Scientist: The target is dynein light chain: MADINNNSTKDLTECISISKNKAIIKSVDMNEDMKIDAIDCAISAIKKYNVEKDIAAYIKNEFDKKFGTTWHCIVGRNFGSYVTHETKHFIYFYLGQIAFLLFKSG
The starting minibinder is: GKRREQIQNNFLFGDDLELELQVFDANNRLLLDRTEKVSVRSEEEFMRRAREAYREIRRQHGGQDIAMFAILRRKDGGVLVVQLTPEDQ

Structure prediction before any mutation:
Amino acid sequence: MADINNNSTKDLTECISISKNKAIIKSVDMNEDMKIDAIDCAISAIKKYNVEKDIAAYIKNEFDKKFGTTWHCIVGRNFGSYVTHETKHFIYFYLGQIAFLLFKSG
Amino acid sequence: GKRREQIQNNFLFGDDLELELQVFDANNRLLLDRTEKVSVRSEEEFMRRAREAYREIRRQHGGQDIAMFAILRRKDGGVLVVQLTPEDQ
């Protein structure tokens, strides 16, 4: 049976499972390897820290080290944002109830 | 290249908000990261105050090009982030 697929919808939510953690990607402009690195890094961060600023700082520092400066990371539960990023260097995702905004700007 | 991203939420303004300003120079070095308790009644007020802070901080640093992130947080974890750059002024 032919599957009728409406590809005009641009806001398809992506789900990725890493180490028994399910990431829900809300918006992304990032290559696949880096996307996986971001989620893996966030999983490590929440294992080490419980304060949102410390979680964000960990992720920003790891990405600066691995991919060069300058990355920005903000952690919260629900976001509104207006930011400009380098193309292919932006991801917004959830791990459970925790939201991560990670992007390179400059 | 560069790309502008917009993430919509229904941020609830009011009292007991936390405002963090993160400011970077043209070489992407952190100049300032300060946090204070604020009351903000609307997005329009938030944007006006953010632009005023941007201009003041820029003057304090000799008028050099800076980038600023204004991060408004609620106690329940809601966040509103805006980026201000020289081309936005």
All structures and binding outcomes here are computed, and none has been tested by experiment.

Binder E5 hydrogen-bonds to target H85, and binder Q83 to target S105 and the T84 backbone. Does E5M/Q83L improve or spoil binding?

Colleague: It is predicted to spoil it, leaving no reliable pose. Losing polar side chains may matter, but neither mutation is isolated.

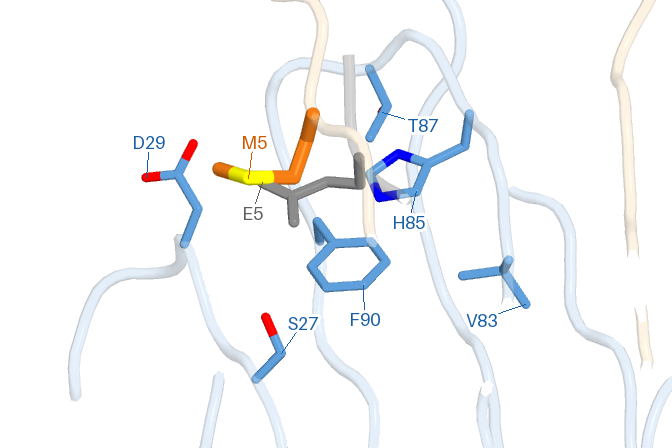
E5M, with the old side chain gray, the new orange, and target residues including V83, H85 and F90 blue. Dashes in these pictures mark polar contacts in a single prediction; the description keeps to bonds found in a majority of the models.

Scientist: Binder G78 only grazes target N78, while binder Q83 rests against target V83 and T84. Tell me plainly whether G78L/Q83I helps or harms.

Colleague: It greatly harms predicted binding, and no convincing pose emerges. Isoleucine cannot make glutamine's side-chain hydrogen bonds, and leucine may not fit glycine's place.

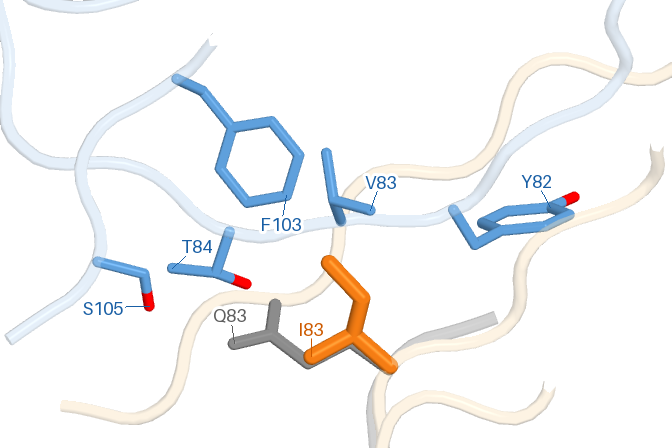
Q83I, overlaid on the parent's pose, near target V83, T84 and S105.

Scientist: Does Q83E alone, at that same strand position, compromise recognition?

Colleague: No, predicted recognition is about unchanged, and the parent stays. Glutamate loses the bond to target S105 but keeps the one to the T84 backbone, which may matter more.

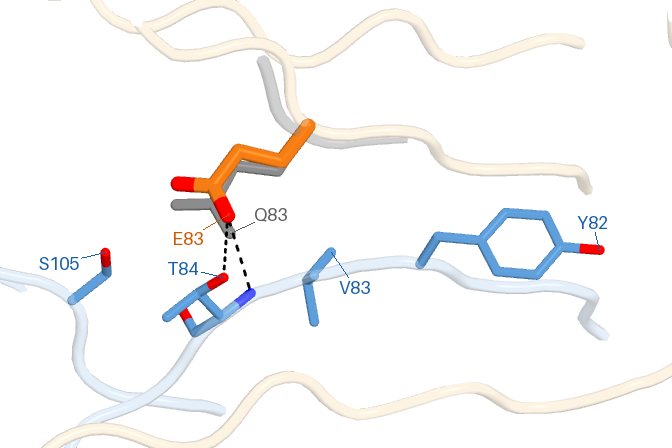
Q83E near target V83, T84 and S105.

Scientist: Binder R3 and E20 form salt bridges with target D29 and K53, respectively. With R3S/E20F, gain, loss or no real change?

Colleague: A large predicted loss, with no dependable pose. Removing both charge pairs is the likely cause.

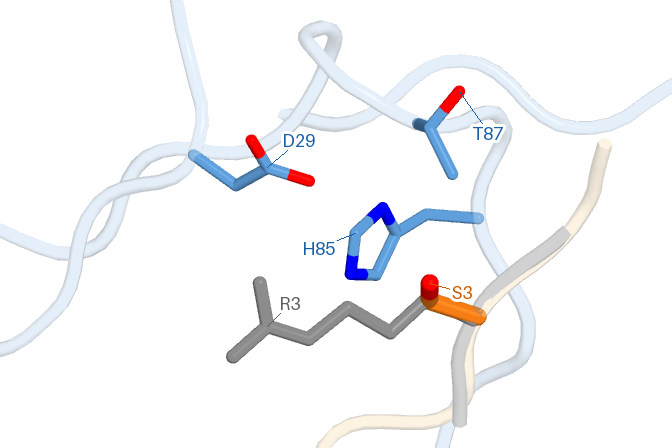
R3S near target D29, H85 and T87.

Scientist: In the binder's loops, Q6 touches target Y82, and N28 touches target T70 and G106. How does Q6M/N28H compare with the parent?

Colleague: It outperforms it in predicted affinity and becomes the parent. M6 keeps target Y82, H28 keeps target G106, and binder N9 gains a hydrogen bond to target N78. Methionine may suit the aromatic ring, though either mutation could be responsible.

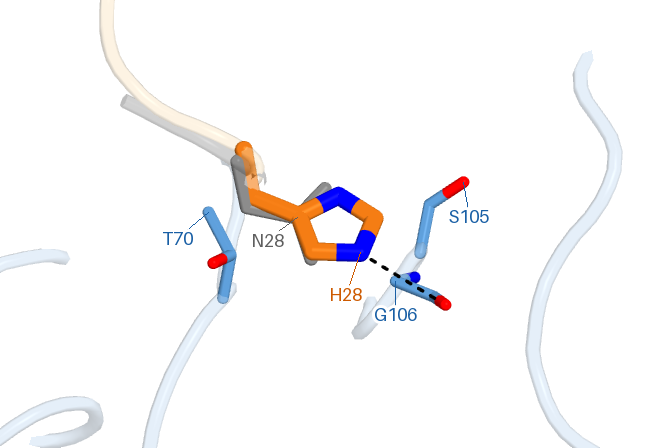
N28H near target T70, S105 and G106.

Scientist: Binder V81 lies against target F79, and its backbone pairs with target G80 and Y82. Does V81A improve or spoil binding?

Colleague: It is expected to spoil it. The pairing survives but the F79 contact goes, suggesting that this strand also needs nonpolar bulk.

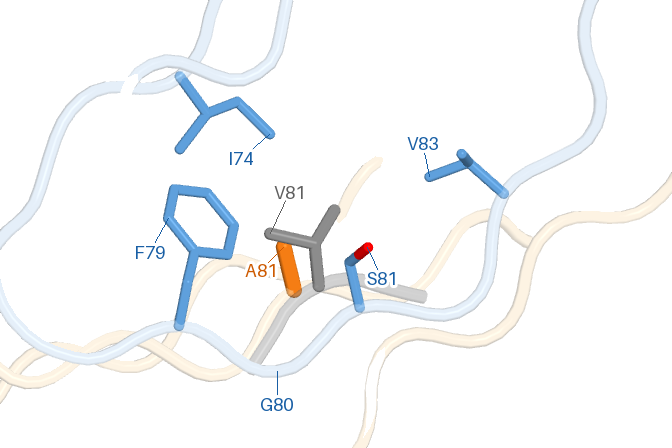
V81A near target I74, F79 and V83.

Scientist: Binder I7 touches target S81 and Y92, binder R73 forms a salt bridge with target E52, and binder L80 meets target G80 and Y82. Does I7N/R73Y/L80M help or harm?

Colleague: It harms predicted binding. M80 keeps leucine's contacts, but N7 retains only its backbone bond and Y73 scarcely reaches the target. Lost packing and lost charge could both contribute.

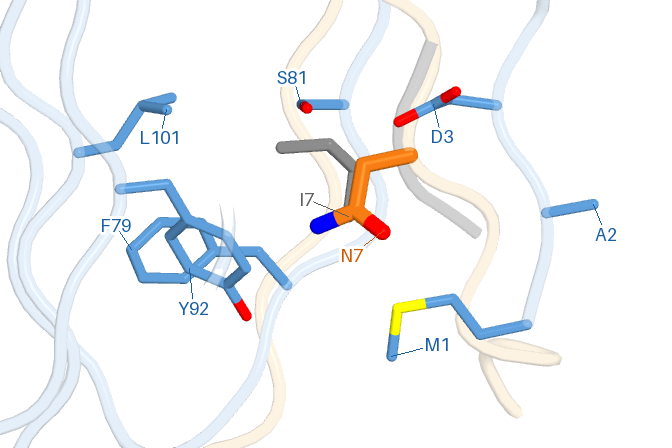
I7N near target F79, S81 and Y92.

Scientist: Binder R3 pairs with target D29, binder I7 contacts target S81 and Y92, and E43, in the binder's helix, hydrogen-bonds to target Y82. Does R3M/I7M/E43M compromise recognition?

Colleague: Yes, modelled recognition suffers. All three methionines find packing partners, but that apparently cannot replace the salt bridge and hydrogen bond.

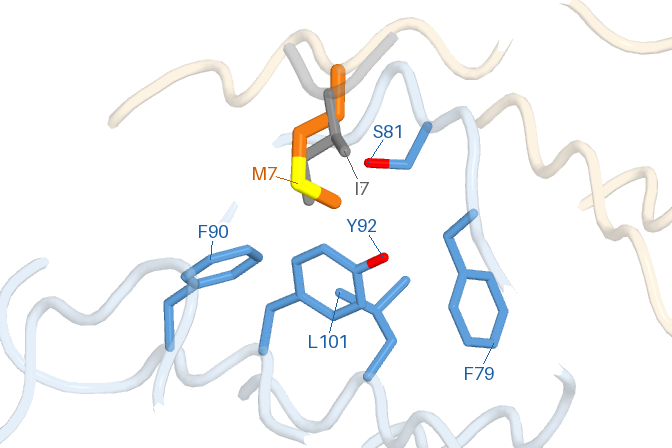
I7M near target S81, F90 and Y92.

Scientist: Binder M6 leans on target Y82, binder Q8 skims the surface nearby, and binder I71 meets target I74. With M6F/Q8L/I71S, gain, loss or no real change?

Colleague: A large computed loss. F6 still meets target Y82 and L8 remains peripheral, while S71 loses steady contact. That missing hydrophobic contact is the likeliest cause, though it is not isolated.

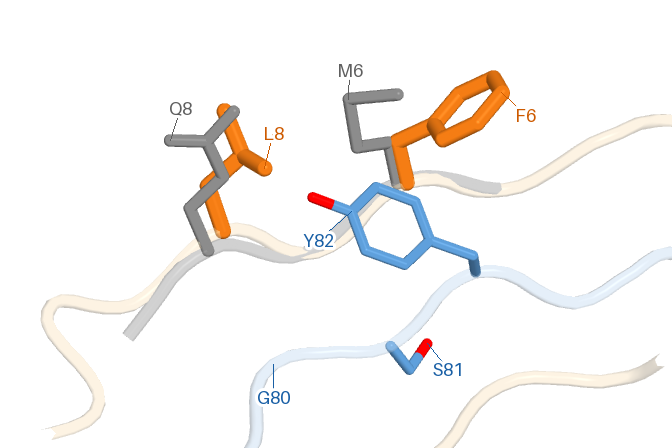
M6F/Q8L near target G80, S81 and Y82.

Scientist: Binder E5 now hydrogen-bonds to target S27 and the V83 backbone, and touches target F90. How does E5P compare with the parent?

Colleague: It far outperforms it in predicted affinity and is carried forward. Proline gives up both bonds and nestles against target H85 and F90, while binder R4 gains contacts with target V83 and T84. The rigid ring probably holds the loop in a favorable shape.

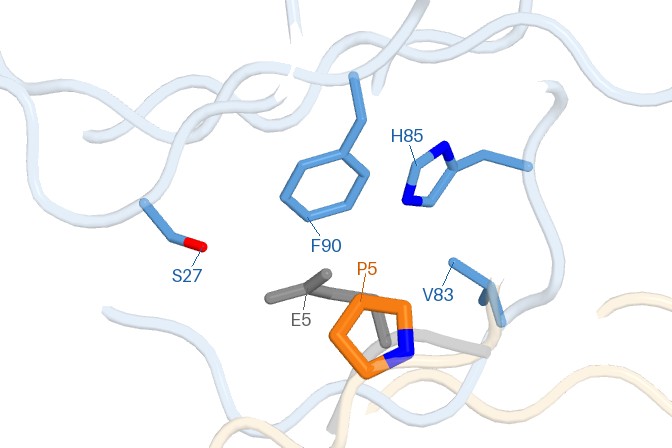
E5P near target S27, V83, H85 and F90.

Scientist: Binder R3 lies against target D29 and H85, forming a salt bridge with the former. Does R3S alone improve or spoil binding?

Colleague: It badly spoils predicted binding. Serine keeps the contacts with target H85 but loses D29, pointing to the charge pair as an anchor.

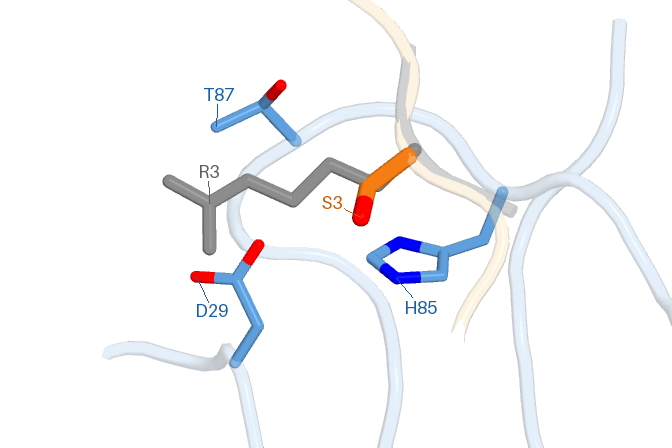
R3S beside target D29, H85 and T87.

Scientist: Next to that arginine, binder R4 spans target Y82 to T84, while binder R73 bonds to target E52 and the V75 backbone. Does R3V/R4A/R73L help or harm?

Colleague: It severely harms modelled binding. V3 loses target D29, A4 hardly makes contact, and L73 has no steady partner. Losing two salt bridges probably outweighs the contacts gained elsewhere.

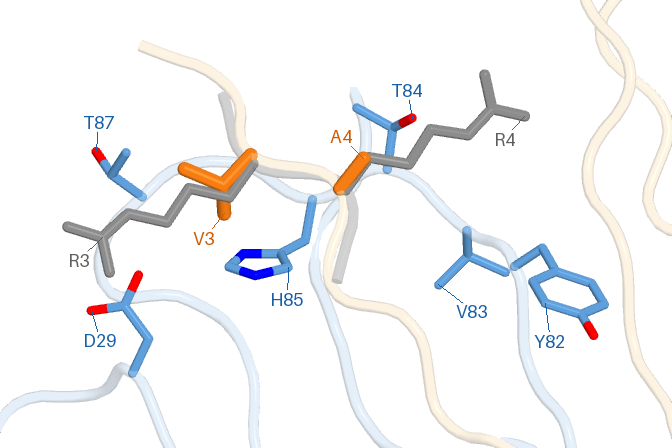
R3V/R4A near target D29, T84 and H85.

Scientist: Binder Q83 now hydrogen-bonds to both the backbone and side chain of target T84. Does Q83M compromise recognition?

Colleague: Yes, predicted recognition drops sharply. Methionine preserves the packing but makes neither bond, and binder R4 also loses its bond to target T84. This site seems to need a polar tip.

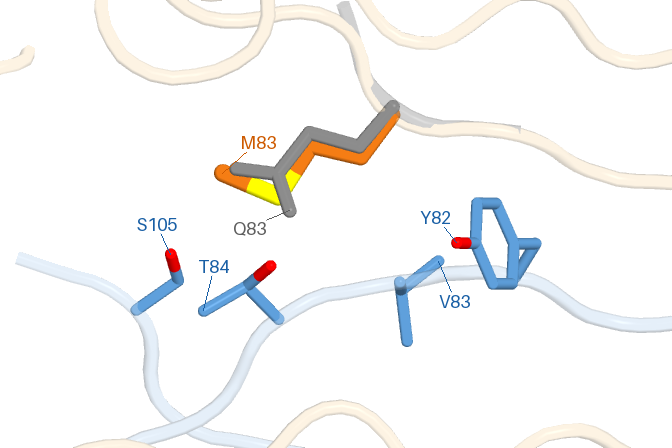
Q83M near target V83, T84 and S105.

Scientist: Binder G1 shares a backbone bond with target T87, binder D33 brushes target K53, and binder Q83 holds target T84. With G1Y/D33A/Q83H, gain, loss or no real change?

Colleague: A large predicted loss. Y1 trades its bond for contact with target E86, A33 has no steady partner, and H83 still bonds to the target's T84 backbone. Binder R3 and R4 lose some packing, so a disturbed loop may contribute.

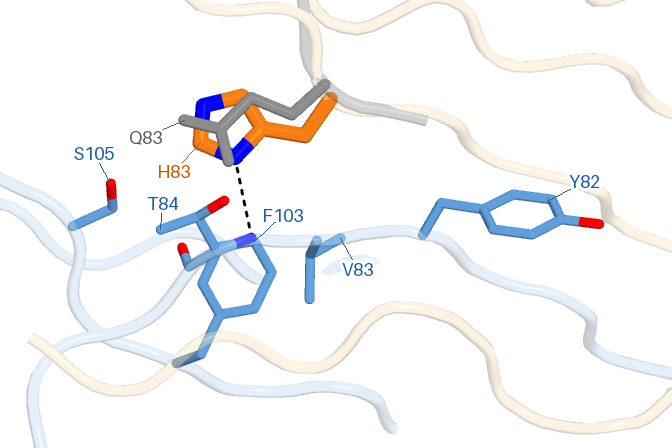
Q83H near target V83, T84 and F103.

Scientist: Binder G1 bonds to target T87, binder Q8 grazes target F79 and G80, and binder E20 pairs with target K53. How does G1T/Q8D/E20Q compare with the parent?

Colleague: It falls far short in predicted affinity. T1 keeps the backbone bond and D8 stays marginal, but Q20 loses the salt bridge. That may be the cause, along with lost contacts around target T84.

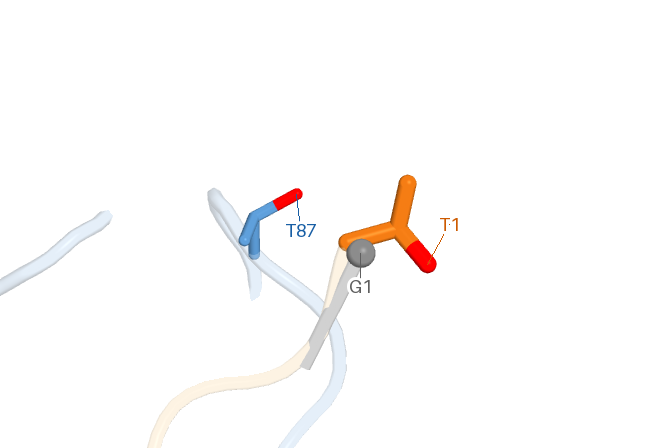
G1T near target T87.

Scientist: Binder Q8 makes only that glancing contact, while binder V81 now sits against target S81 and V83. Does Q8N/V81T improve or spoil binding?

Colleague: It is predicted to spoil it badly, leaving the pose uncertain. Threonine's hydroxyl may be unwelcome at a position that seems to favor nonpolar bulk, although Q8N could contribute.

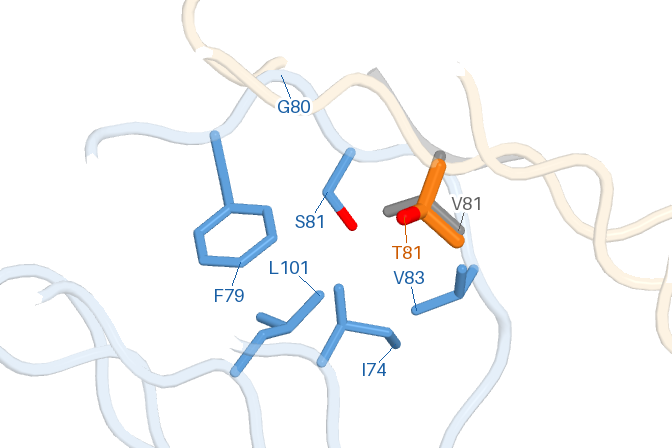
V81T, overlaid on the parent's pose, near target I74, S81 and V83.

Scientist: Binder F24 rests on target H72, while binder N27 and A67 have no consistent contact. Does F24Y/N27Q/A67K help or harm?

Colleague: It helps predicted binding and is kept. Y24 stays on target H72 and Q27 remains free. K67 hydrogen-bonds to target H72 and the S105 backbone, and binder D33 gains a salt bridge with target K53. Lysine's reach plausibly helps, but the three mutations come together.

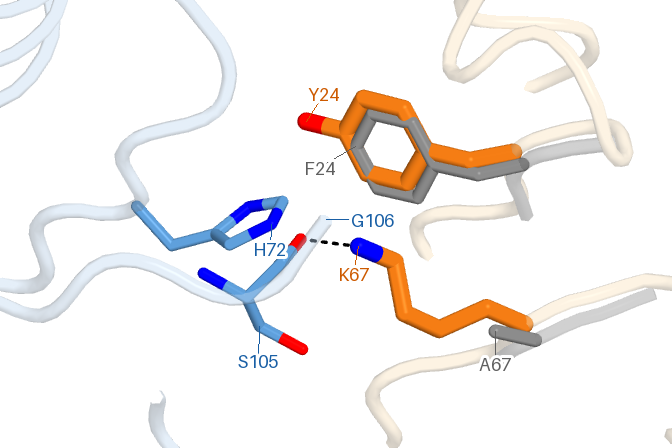
F24Y/A67K near target H72, S105 and G106.

Scientist: Which design is best overall?

Colleague: The one carrying E5P/Q6M/F24Y/N27Q/N28H/A67K, predicted to bind far better than the start: GKRRPMIQNNFLFGDDLELELQVYDAQHRLLLDRTEKVSVRSEEEFMRRAREAYREIRRQHGGQDIKMFAILRRKDGGVLVVQLTPEDQ

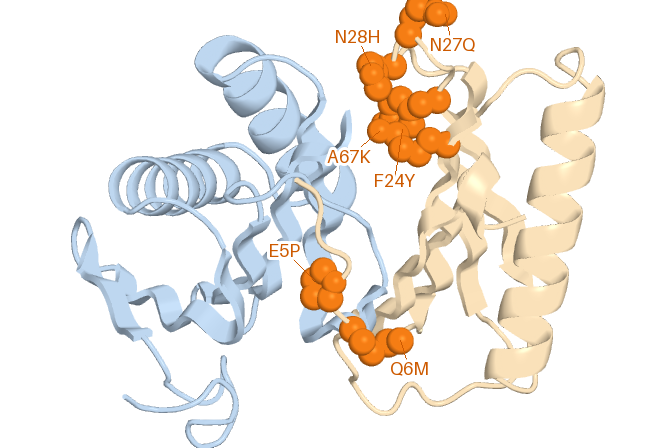
The final complex, with the target pale blue, the binder pale orange and the mutated side chains as orange spheres.

Scientist: What does this target want from a binder?

Colleague: The predictions favor backbone pairing along target R77 to T87, supplied by the binder's N-terminal loop and last strand. Around it they favor hydrophobic side chains at binder position 81 and probably 7 and 71, with proline at 5 against target H85 and F90.

They also favor arginine at binder position 3 facing target D29, and glutamine or glutamate at 83 for hydrogen bonding to target T84. Support for the salt bridges of binder E20 and R73, and for binder M6, Y24, H28 and K67, comes only from combined mutations. They disfavor removing those charge pairs, shrinking the hydrophobic anchors or making them polar, and putting a nonpolar side chain at binder position 83.